Researcher: The target is a DUF4440 domain-containing protein, with this sequence: MTFLPETGYVPTDEDRASLDAWFAAYDAHSAKRDIQAMADLAVFPLNLVSDDSAGNGRSAQWDREQYVGTMTHVMGEGPQDITFDSTRTPVFLSPAMAVVFTDSTMTANGESTQLRYADILVKRDGKWAFQTMIQGGWGDNL

The starting design is a 64-residue minibinder: MTHAEYMDQERKKFLKFLKALYRKVYADNGGDVEATKATMRSYRAYIFFHKIQAGIDALEELLR

The predicted pose of the binder on its target:
Amino acid sequence: MTFLPETGYVPTDEDRASLDAWFAAYDAHSAKRDIQAMADLAVFPLNLVSDDSAGNGRSAQWDREQYVGTMTHVMGEGPQDITFDSTRTPVFLSPAMAVVFTDSTMTANGESTQLRYADILVKRDGKWAFQTMIQGGWGDNL
Amino acid sequence: MTHAEYMDQERKKFLKFLKALYRKVYADNGGDVEATKATMRSYRAYIFFHKIQAGIDALEELLR
């Protein structure tokens, strides 16, 4: 089963390639833990959407300072043996907006687990950027 | 399923991963339990970020 490609914007090969290239750049920054470069690929205020342990939806907006602080805590101070292998499934809502599902395998010391999250990407001045990050389980701490 | 059942399922799944990881970290630390626990705790922030409460619950259970 696929999303309804006949009822909405159908991305071109160029659209898909631009998003693929953007994620390749983002993943390269992430692998190097270059948090400032990662932050350059987001718009601020950045939306966060999640749920809490009681099953309630939660949201917040981060400025750049909060994004950098949080990502530094997670990625810059954590174990250096964690890697990700990600597959992205975009759904374009327009030429300038896509919802992207990521299926990722997290590996630490040769042990792996799987996770799924989503992002909303938008174009600003012809350049893709994260506008919303959608990840379950953060709601108790947003 | 209920949200509570979902949380429990995620905790158990992540606990299985953490047990496997613990065994490798234990071997890497030459069987030093306190060094192993310290290494496992260093994953806490990352677990928190990706598997939030279910992951934290699993880690706390493992290191109890």

Modeller: Every structure and binding outcome here is computed, and none is measured.

Researcher: In the binder's second helix, His50 rests against the target's Phe84 and Leu115 and hydrogen-bonds to Gln135. Would predicted binding be better or worse after changing histidine 50 to leucine?

Modeller: Neither, it should be similar, so the starting design remains the incumbent. Leucine keeps both nonpolar partners, adds the target's Met106 and has a backbone hydrogen bond to Gln135. Extra packing may offset the loss of the polar ring.

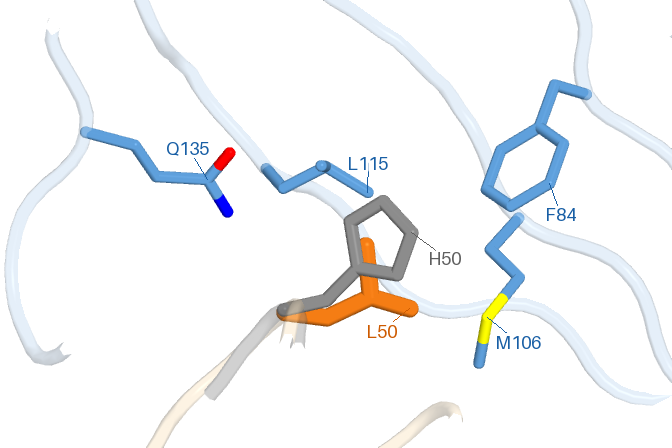
Histidine 50 to leucine, with the old side chain gray, the new one orange, and target residues Phe84, Met106, Leu115 and Gln135 blue. Here and below, any dashes link polar atoms that lie close in one sampled model; only those that persist from model to model count as bonds in the text.

Researcher: Ala20, in the binder's first helix, touches the target's Glu111. Is the alanine 20 to tyrosine mutant predicted to bind more strongly?

Modeller: No, it appears to bind more weakly. Tyrosine finds no partner beyond Glu111. Elsewhere, binder Phe48 gains target Val74, while binder Tyr43 loses its packing against target Asp81. The large ring may shift how the binder sits.

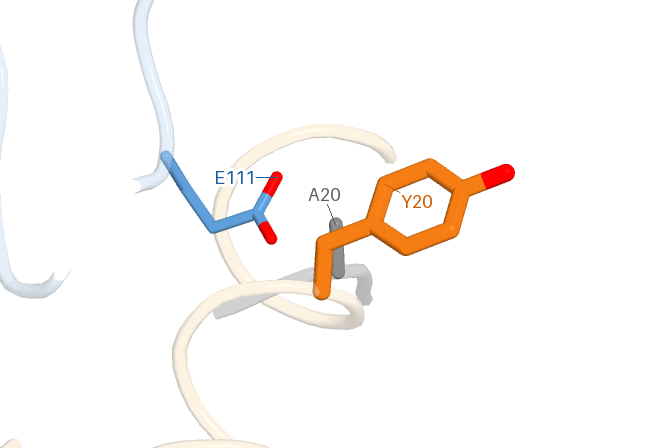
Alanine 20 to tyrosine, beside the target's Glu111.

Researcher: His3, early in the binder's first helix, lies along target residues Ser53, Ala54 and Gly55 and hydrogen-bonds to the backbone of Asp52 and Gly55. Would histidine 3 to serine make predicted binding weaker than the incumbent's, or stronger?

Modeller: Weaker, most likely. Serine touches only Ser53, and both hydrogen bonds go. Binder Phe49 and His50 also lose hydrogen bonds to target Trp138 and Gln135, respectively. Serine is probably too short to anchor this end of the helix.

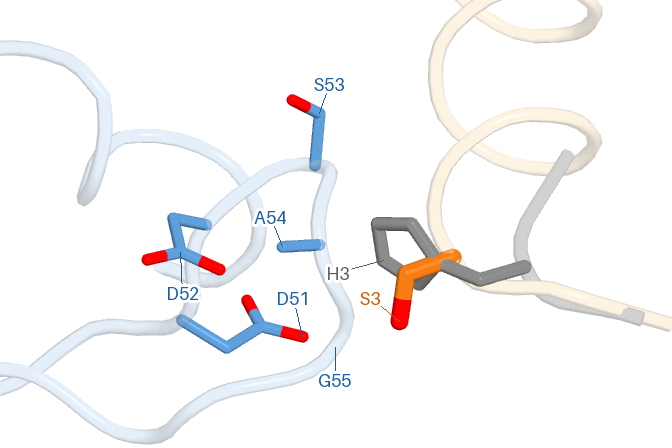
Histidine 3 to serine, with the target stretch from Asp51 to Gly55.

Researcher: Ile52, in the loop after the binder's second helix, sits against the target's Gly137 and Trp138. What is the expected outcome of isoleucine 52 to glycine?

Modeller: Probably greatly improved binding, and this mutant becomes the incumbent. Glycine only grazes target Gly136 and Gly137, but binder Phe48 now meets target Trp138, binder His50 reaches target Met106, and binder Lys51 hydrogen-bonds to the backbone of target Gln114. A few contacts go, including binder His3's hydrogen bond to target Gly55. Removing the branched side chain and freeing the backbone may let the neighbouring residues settle against the target.

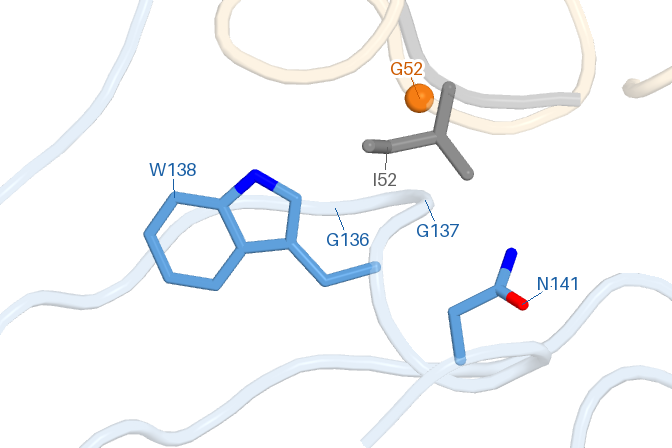
Isoleucine 52 to glycine, near the target's Gly136, Gly137, Trp138 and Asn141.

Researcher: Ala45, in the binder's second helix, contacts His73 and Val74 on a target helix. Is the alanine 45 to phenylalanine mutant predicted to be a poorer binder than the new incumbent?

Modeller: Yes, a far poorer one. The ring keeps Val74 but trades His73 for target Met75. Binder Tyr46 loses Val74, and binder His3 loses its hydrogen bond to target Asp52. The helices probably lie too close to accept a ring without displacing the binder.

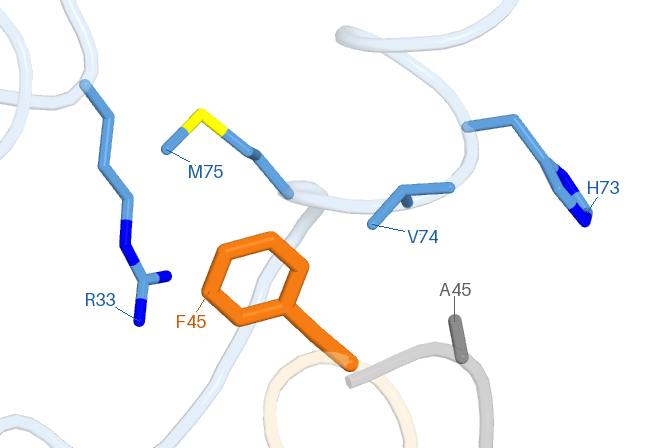
Alanine 45 to phenylalanine, with the target's Arg33, His73, Val74 and Met75.

Researcher: Binder His50 now touches the target's Phe84, Met106 and Leu115. Is it correct to say that histidine 50 to glutamine outperforms the incumbent in predicted binding?

Modeller: No, performance is on par. Glutamine keeps Phe84, Met106 and the backbone hydrogen bond to target Gln135, but loses Leu115. Since leucine is also tolerated in the starting design, the histidine ring seems dispensable.

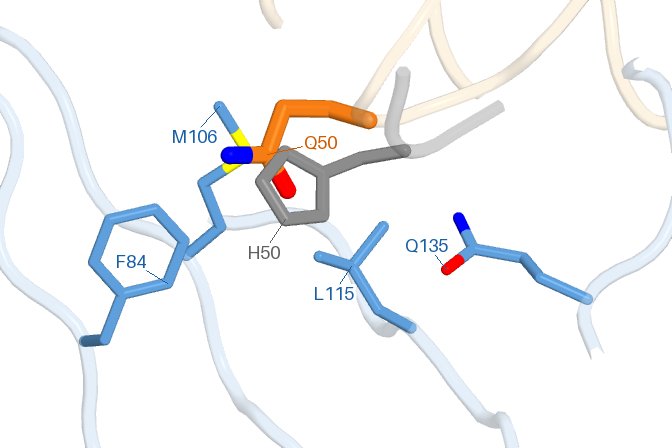
Histidine 50 to glutamine, among the target's Phe84, Met106, Leu115 and Gln135.

Researcher: Asp28, in the binder's first helix, hydrogen-bonds to the target's Asn109. Would modelled binding be better or worse after aspartate 28 to glutamate?

Modeller: Neither, it should be similar. Glutamate makes the same hydrogen bond and carries the same charge, so the extra length apparently matters little.

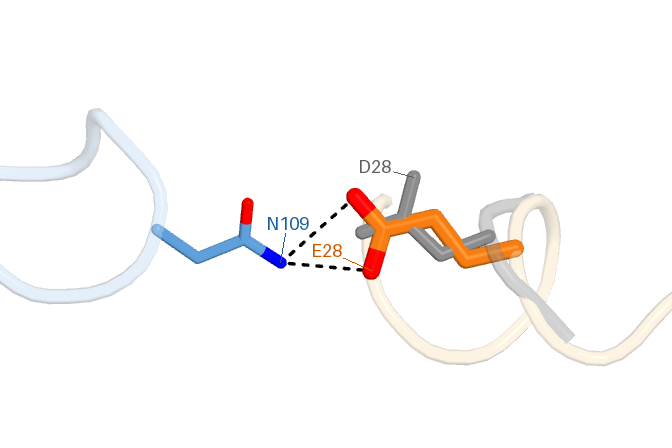
Aspartate 28 to glutamate, beside the target's Asn109.

Researcher: Tyr43, in the binder's second helix, contacts the target's Pro79, Asp81, Ile82 and Ala108, with a hydrogen bond to Asp81. Would the tyrosine 43 to histidine mutant be expected to bind more weakly than the incumbent, or more strongly?

Modeller: Probably neither; roughly equal. Of those partners histidine keeps only Pro79, but it hydrogen-bonds to the backbone of target Glu77. The salt bridge to target Glu111 also passes from binder Lys24 to binder Lys16. The gains and losses may cancel.

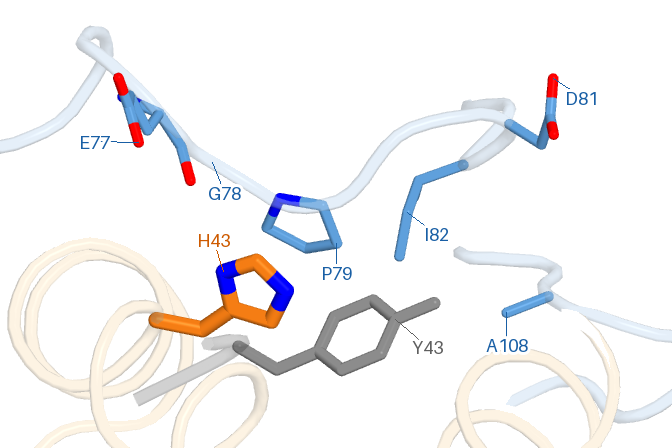
Tyrosine 43 to histidine, with the target's Glu77, Pro79, Asp81, Ile82 and Ala108.

Researcher: Returning to binder Ala20, which lies against target Glu111, what is the expected outcome of alanine 20 to serine?

Modeller: Probably unchanged binding. Serine keeps that contact, though binder Ser42 slips off target Pro79. Unlike tyrosine, serine is close to alanine in size, which may be why it fits.

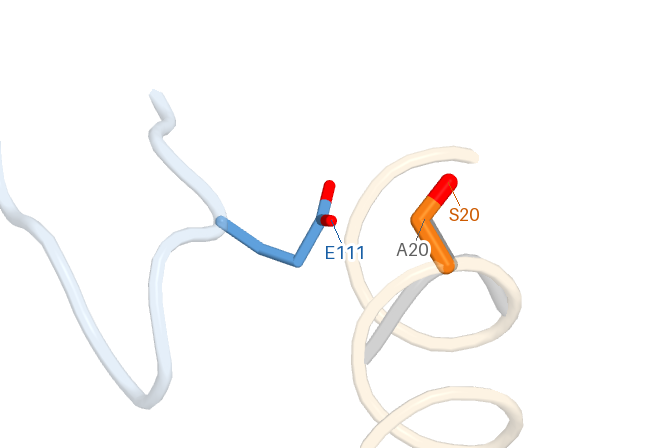
Alanine 20 to serine, next to the target's Glu111.

Researcher: Phe48, in the binder's second helix, leans on the target's Trp138 and Asn141. Is the phenylalanine 48 to leucine mutant predicted to be a poorer binder than the incumbent?

Modeller: No, an equivalent one. Leucine holds Asn141 and gives up Trp138. That suggests the contact between the aromatic rings is optional, and another nonpolar residue suited to a helix can serve.

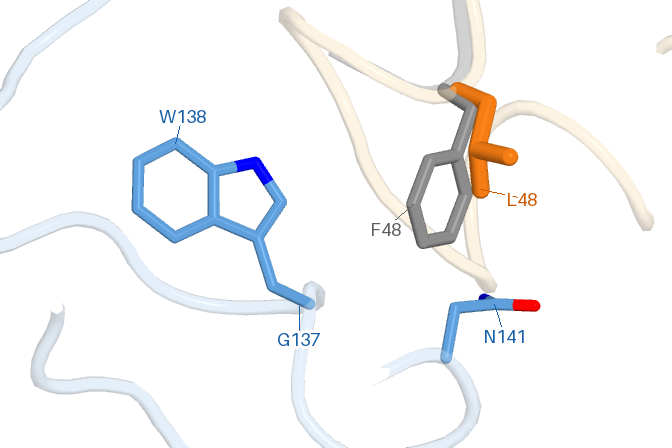
Phenylalanine 48 to leucine, near the target's Gly137, Trp138 and Asn141.

Researcher: Phe14, in the binder's first helix, only brushes the target's Thr113. Is it correct to say that phenylalanine 14 to tyrosine outperforms the incumbent in computed binding?

Modeller: No, the two are on par. Tyrosine meets Thr113 more fully, and binder Lys16 takes over the salt bridge to target Glu111 from binder Lys24. Binder Asp28, however, loses its hydrogen bond to target Asn109. It looks like an even exchange.

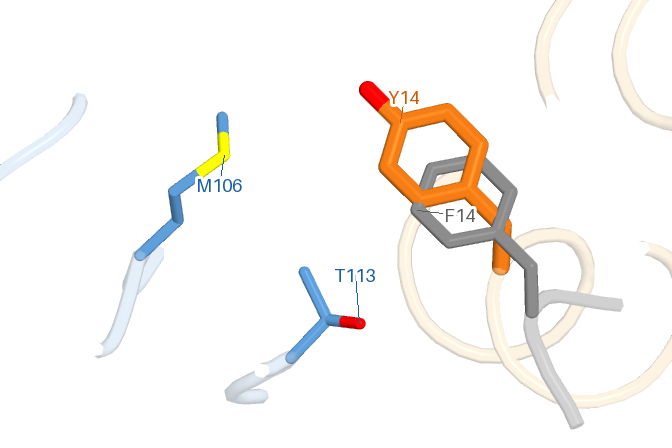
Phenylalanine 14 to tyrosine, with the target's Met106 and Thr113.

Researcher: One turn along, binder Phe17 lies across Glu111, Ser112 and Thr113 on a target strand. Would predicted binding be better or worse after phenylalanine 17 to leucine?

Modeller: Better, so Leu17 joins Gly52 in the incumbent. Leucine leaves Glu111, keeps Ser112 and Thr113, and reaches Met106 and Ala108 on the neighbouring target strand. Binder Phe14 also settles onto Met106 and Thr113. The smaller, branched side chain probably seats the helix better across both strands, outweighing the loss of binder Lys24's salt bridge to Glu111 and binder Asp28's hydrogen bond to target Asn109.

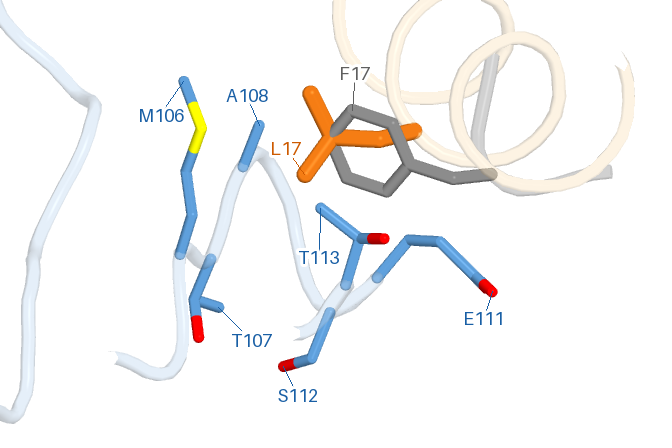
Phenylalanine 17 to leucine, with the target's Met106, Ala108, Glu111, Ser112 and Thr113.

Researcher: Ser42, in the binder's second helix, scarcely reaches the target's Glu77. Is the serine 42 to aspartate mutant predicted to bind more strongly?

Modeller: No, it appears comparable. The substitution puts a negative charge near the negative Glu77, with no evident cost. Water may screen the repulsion at such a marginal contact.

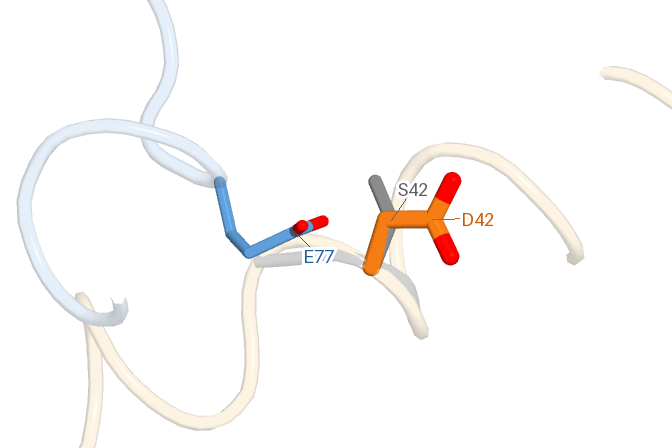
Serine 42 to aspartate, near the target's Glu77.

Researcher: Lys13, in the binder's first helix, makes only glancing contact with target Thr113. Would lysine 13 to arginine leave predicted binding weaker than the incumbent's, or stronger?

Modeller: Probably neither; roughly equal. Arginine keeps the positive charge and the same faint contact, so the target presumably sees little difference.

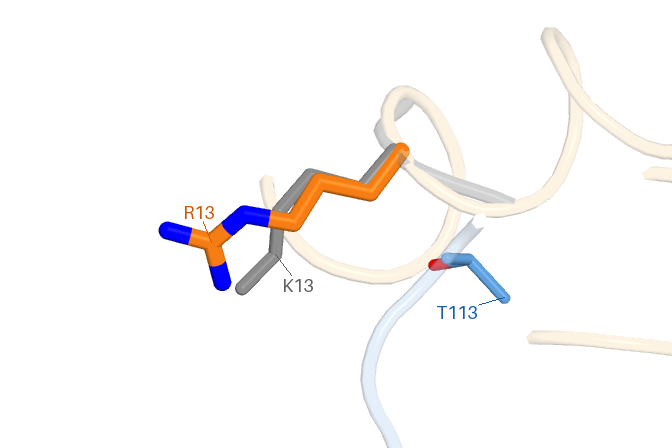
Lysine 13 to arginine, beside the target's Thr113.

Researcher: Binder Ala20 now has a backbone hydrogen bond to target Asn109 as well as its contact with Glu111. What is the expected outcome of alanine 20 to leucine?

Modeller: Probably greatly diminished binding. Leucine presses against both residues, but the hydrogen bond is gone. Binder Leu21 loses target Ala108, and binder Asp28 is no longer near target Asp81. Taken with tyrosine and serine, this suggests that only a small side chain lets the helix lie close.

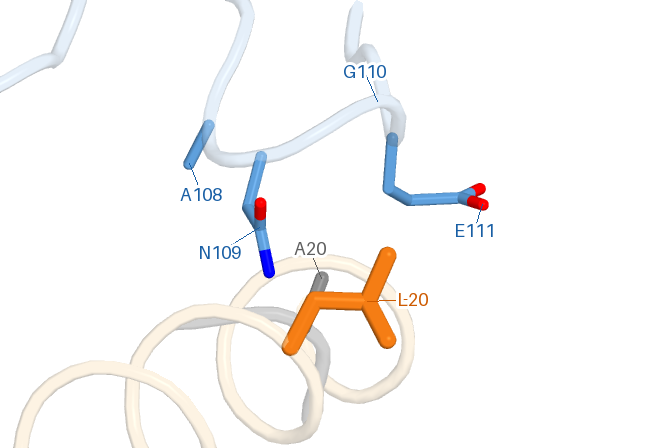
Alanine 20 to leucine, with the target's Ala108, Asn109, Gly110 and Glu111.

Researcher: Binder Phe48 still rests on the target's Trp138 and Asn141. Is the phenylalanine 48 to proline mutant predicted to be a poorer binder than the incumbent?

Modeller: Yes, much poorer. Proline loses Asn141 and hardly reaches Trp138, while target Val74 contacts binder Tyr46 in place of Ala45. Leucine gives up Trp138 without penalty, so the likelier cause is that proline, lacking a backbone amide hydrogen, distorts the helix.

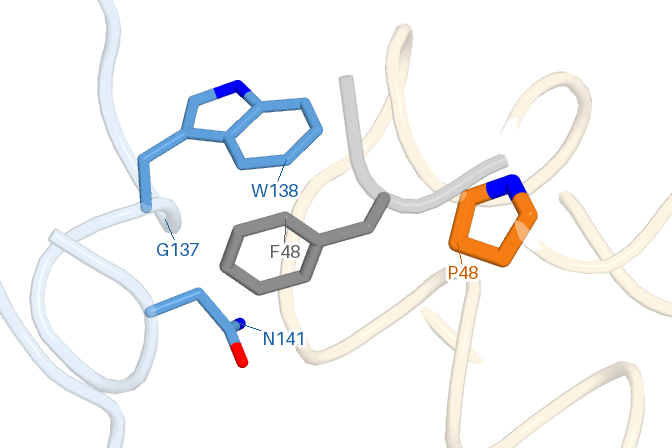
Phenylalanine 48 to proline, with the target's Gly137, Trp138 and Asn141.

Researcher: Binder Leu17 spans the target's Met106, Ala108, Ser112 and Thr113. Is it correct to say that leucine 17 to tyrosine outperforms the incumbent in predicted binding?

Modeller: No, it underperforms by a wide margin. Tyrosine lies along target Glu111, Ser112 and Thr113, as phenylalanine does, and misses Met106 and Ala108. Binder Phe14 loses its packing too. A new hydrogen bond to the Glu111 backbone and the restored salt bridge from binder Lys24 do not compensate. An aromatic ring here seems to prevent the fit that leucine allows.

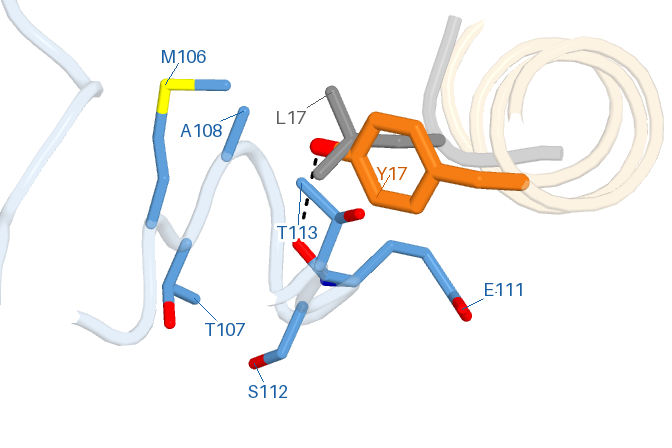
Leucine 17 to tyrosine, with the target's Met106, Ala108, Glu111, Ser112 and Thr113.

Researcher: In the binder's loop, Gly52 just skims the target's Gly137 and Trp138. Would modelled binding be better or worse after glycine 52 to tryptophan?

Modeller: Far worse, apparently. Tryptophan lies against target Gly136 and Gly137, but backbone hydrogen bonds disappear between binder His50 and target Gln135, and between binder Gln53 and Gly137. Binder Ala45 also loses target Val74. As with isoleucine, bulk here probably keeps the backbones from fitting together.

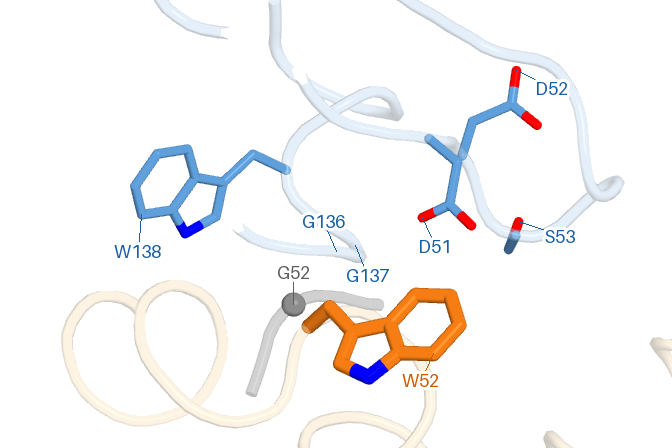
Glycine 52 to tryptophan, with target residues Asp51 to Ser53 and Gly136 to Trp138.

Researcher: Which design comes out best overall?

Modeller: The one carrying isoleucine 52 to glycine and phenylalanine 17 to leucine. It is predicted to bind far better than the start, and its interface is modelled with confidence. Its sequence is: MTHAEYMDQERKKFLKLLKALYRKVYADNGGDVEATKATMRSYRAYIFFHKGQAGIDALEELLR

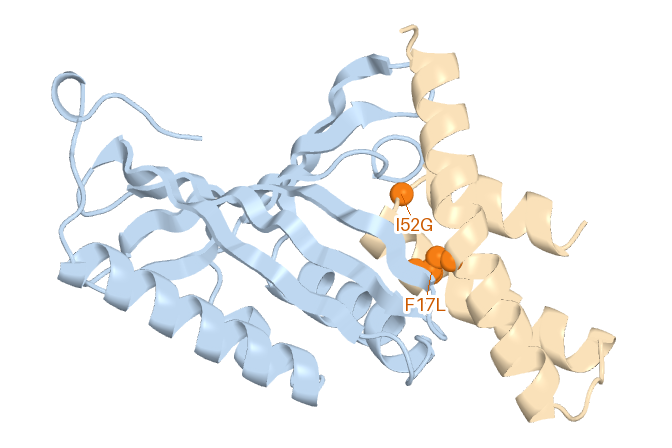
The whole final complex, with the target pale blue, the binder pale orange and the substituted positions, Leu17 and Gly52, as orange spheres.

Researcher: What does this target want from a binder?

Modeller: On the binder's first helix, the predictions favor histidine over serine at position 3, reaching the target's Asp52 to Gly55. They favor leucine over an aromatic ring at 17, bridging the strands that carry target Met106 and Thr113, and a small residue, alanine or serine, at 20.

On the second helix, they favor alanine over phenylalanine at 45, facing target His73 and Val74, and phenylalanine or leucine at 48. Binder Tyr46 covers target Pro79 and Ile82, while binder Phe49 meets target Met71, Val74 and Trp138. Both look central, though no substitution tests them. In the following loop, glycine is favored at 52, flanked by backbone hydrogen bonds to target Gln135, Gly137 and Trp138.

Binder positions 13, 14, 28, 42, 43 and 50 tolerate the substitutions tried, without a clear gain. Overall, the predictions favor a close fit over larger side chains, which means avoiding bulk at 20, 45 and 52, an aromatic ring at 17, and proline at 48.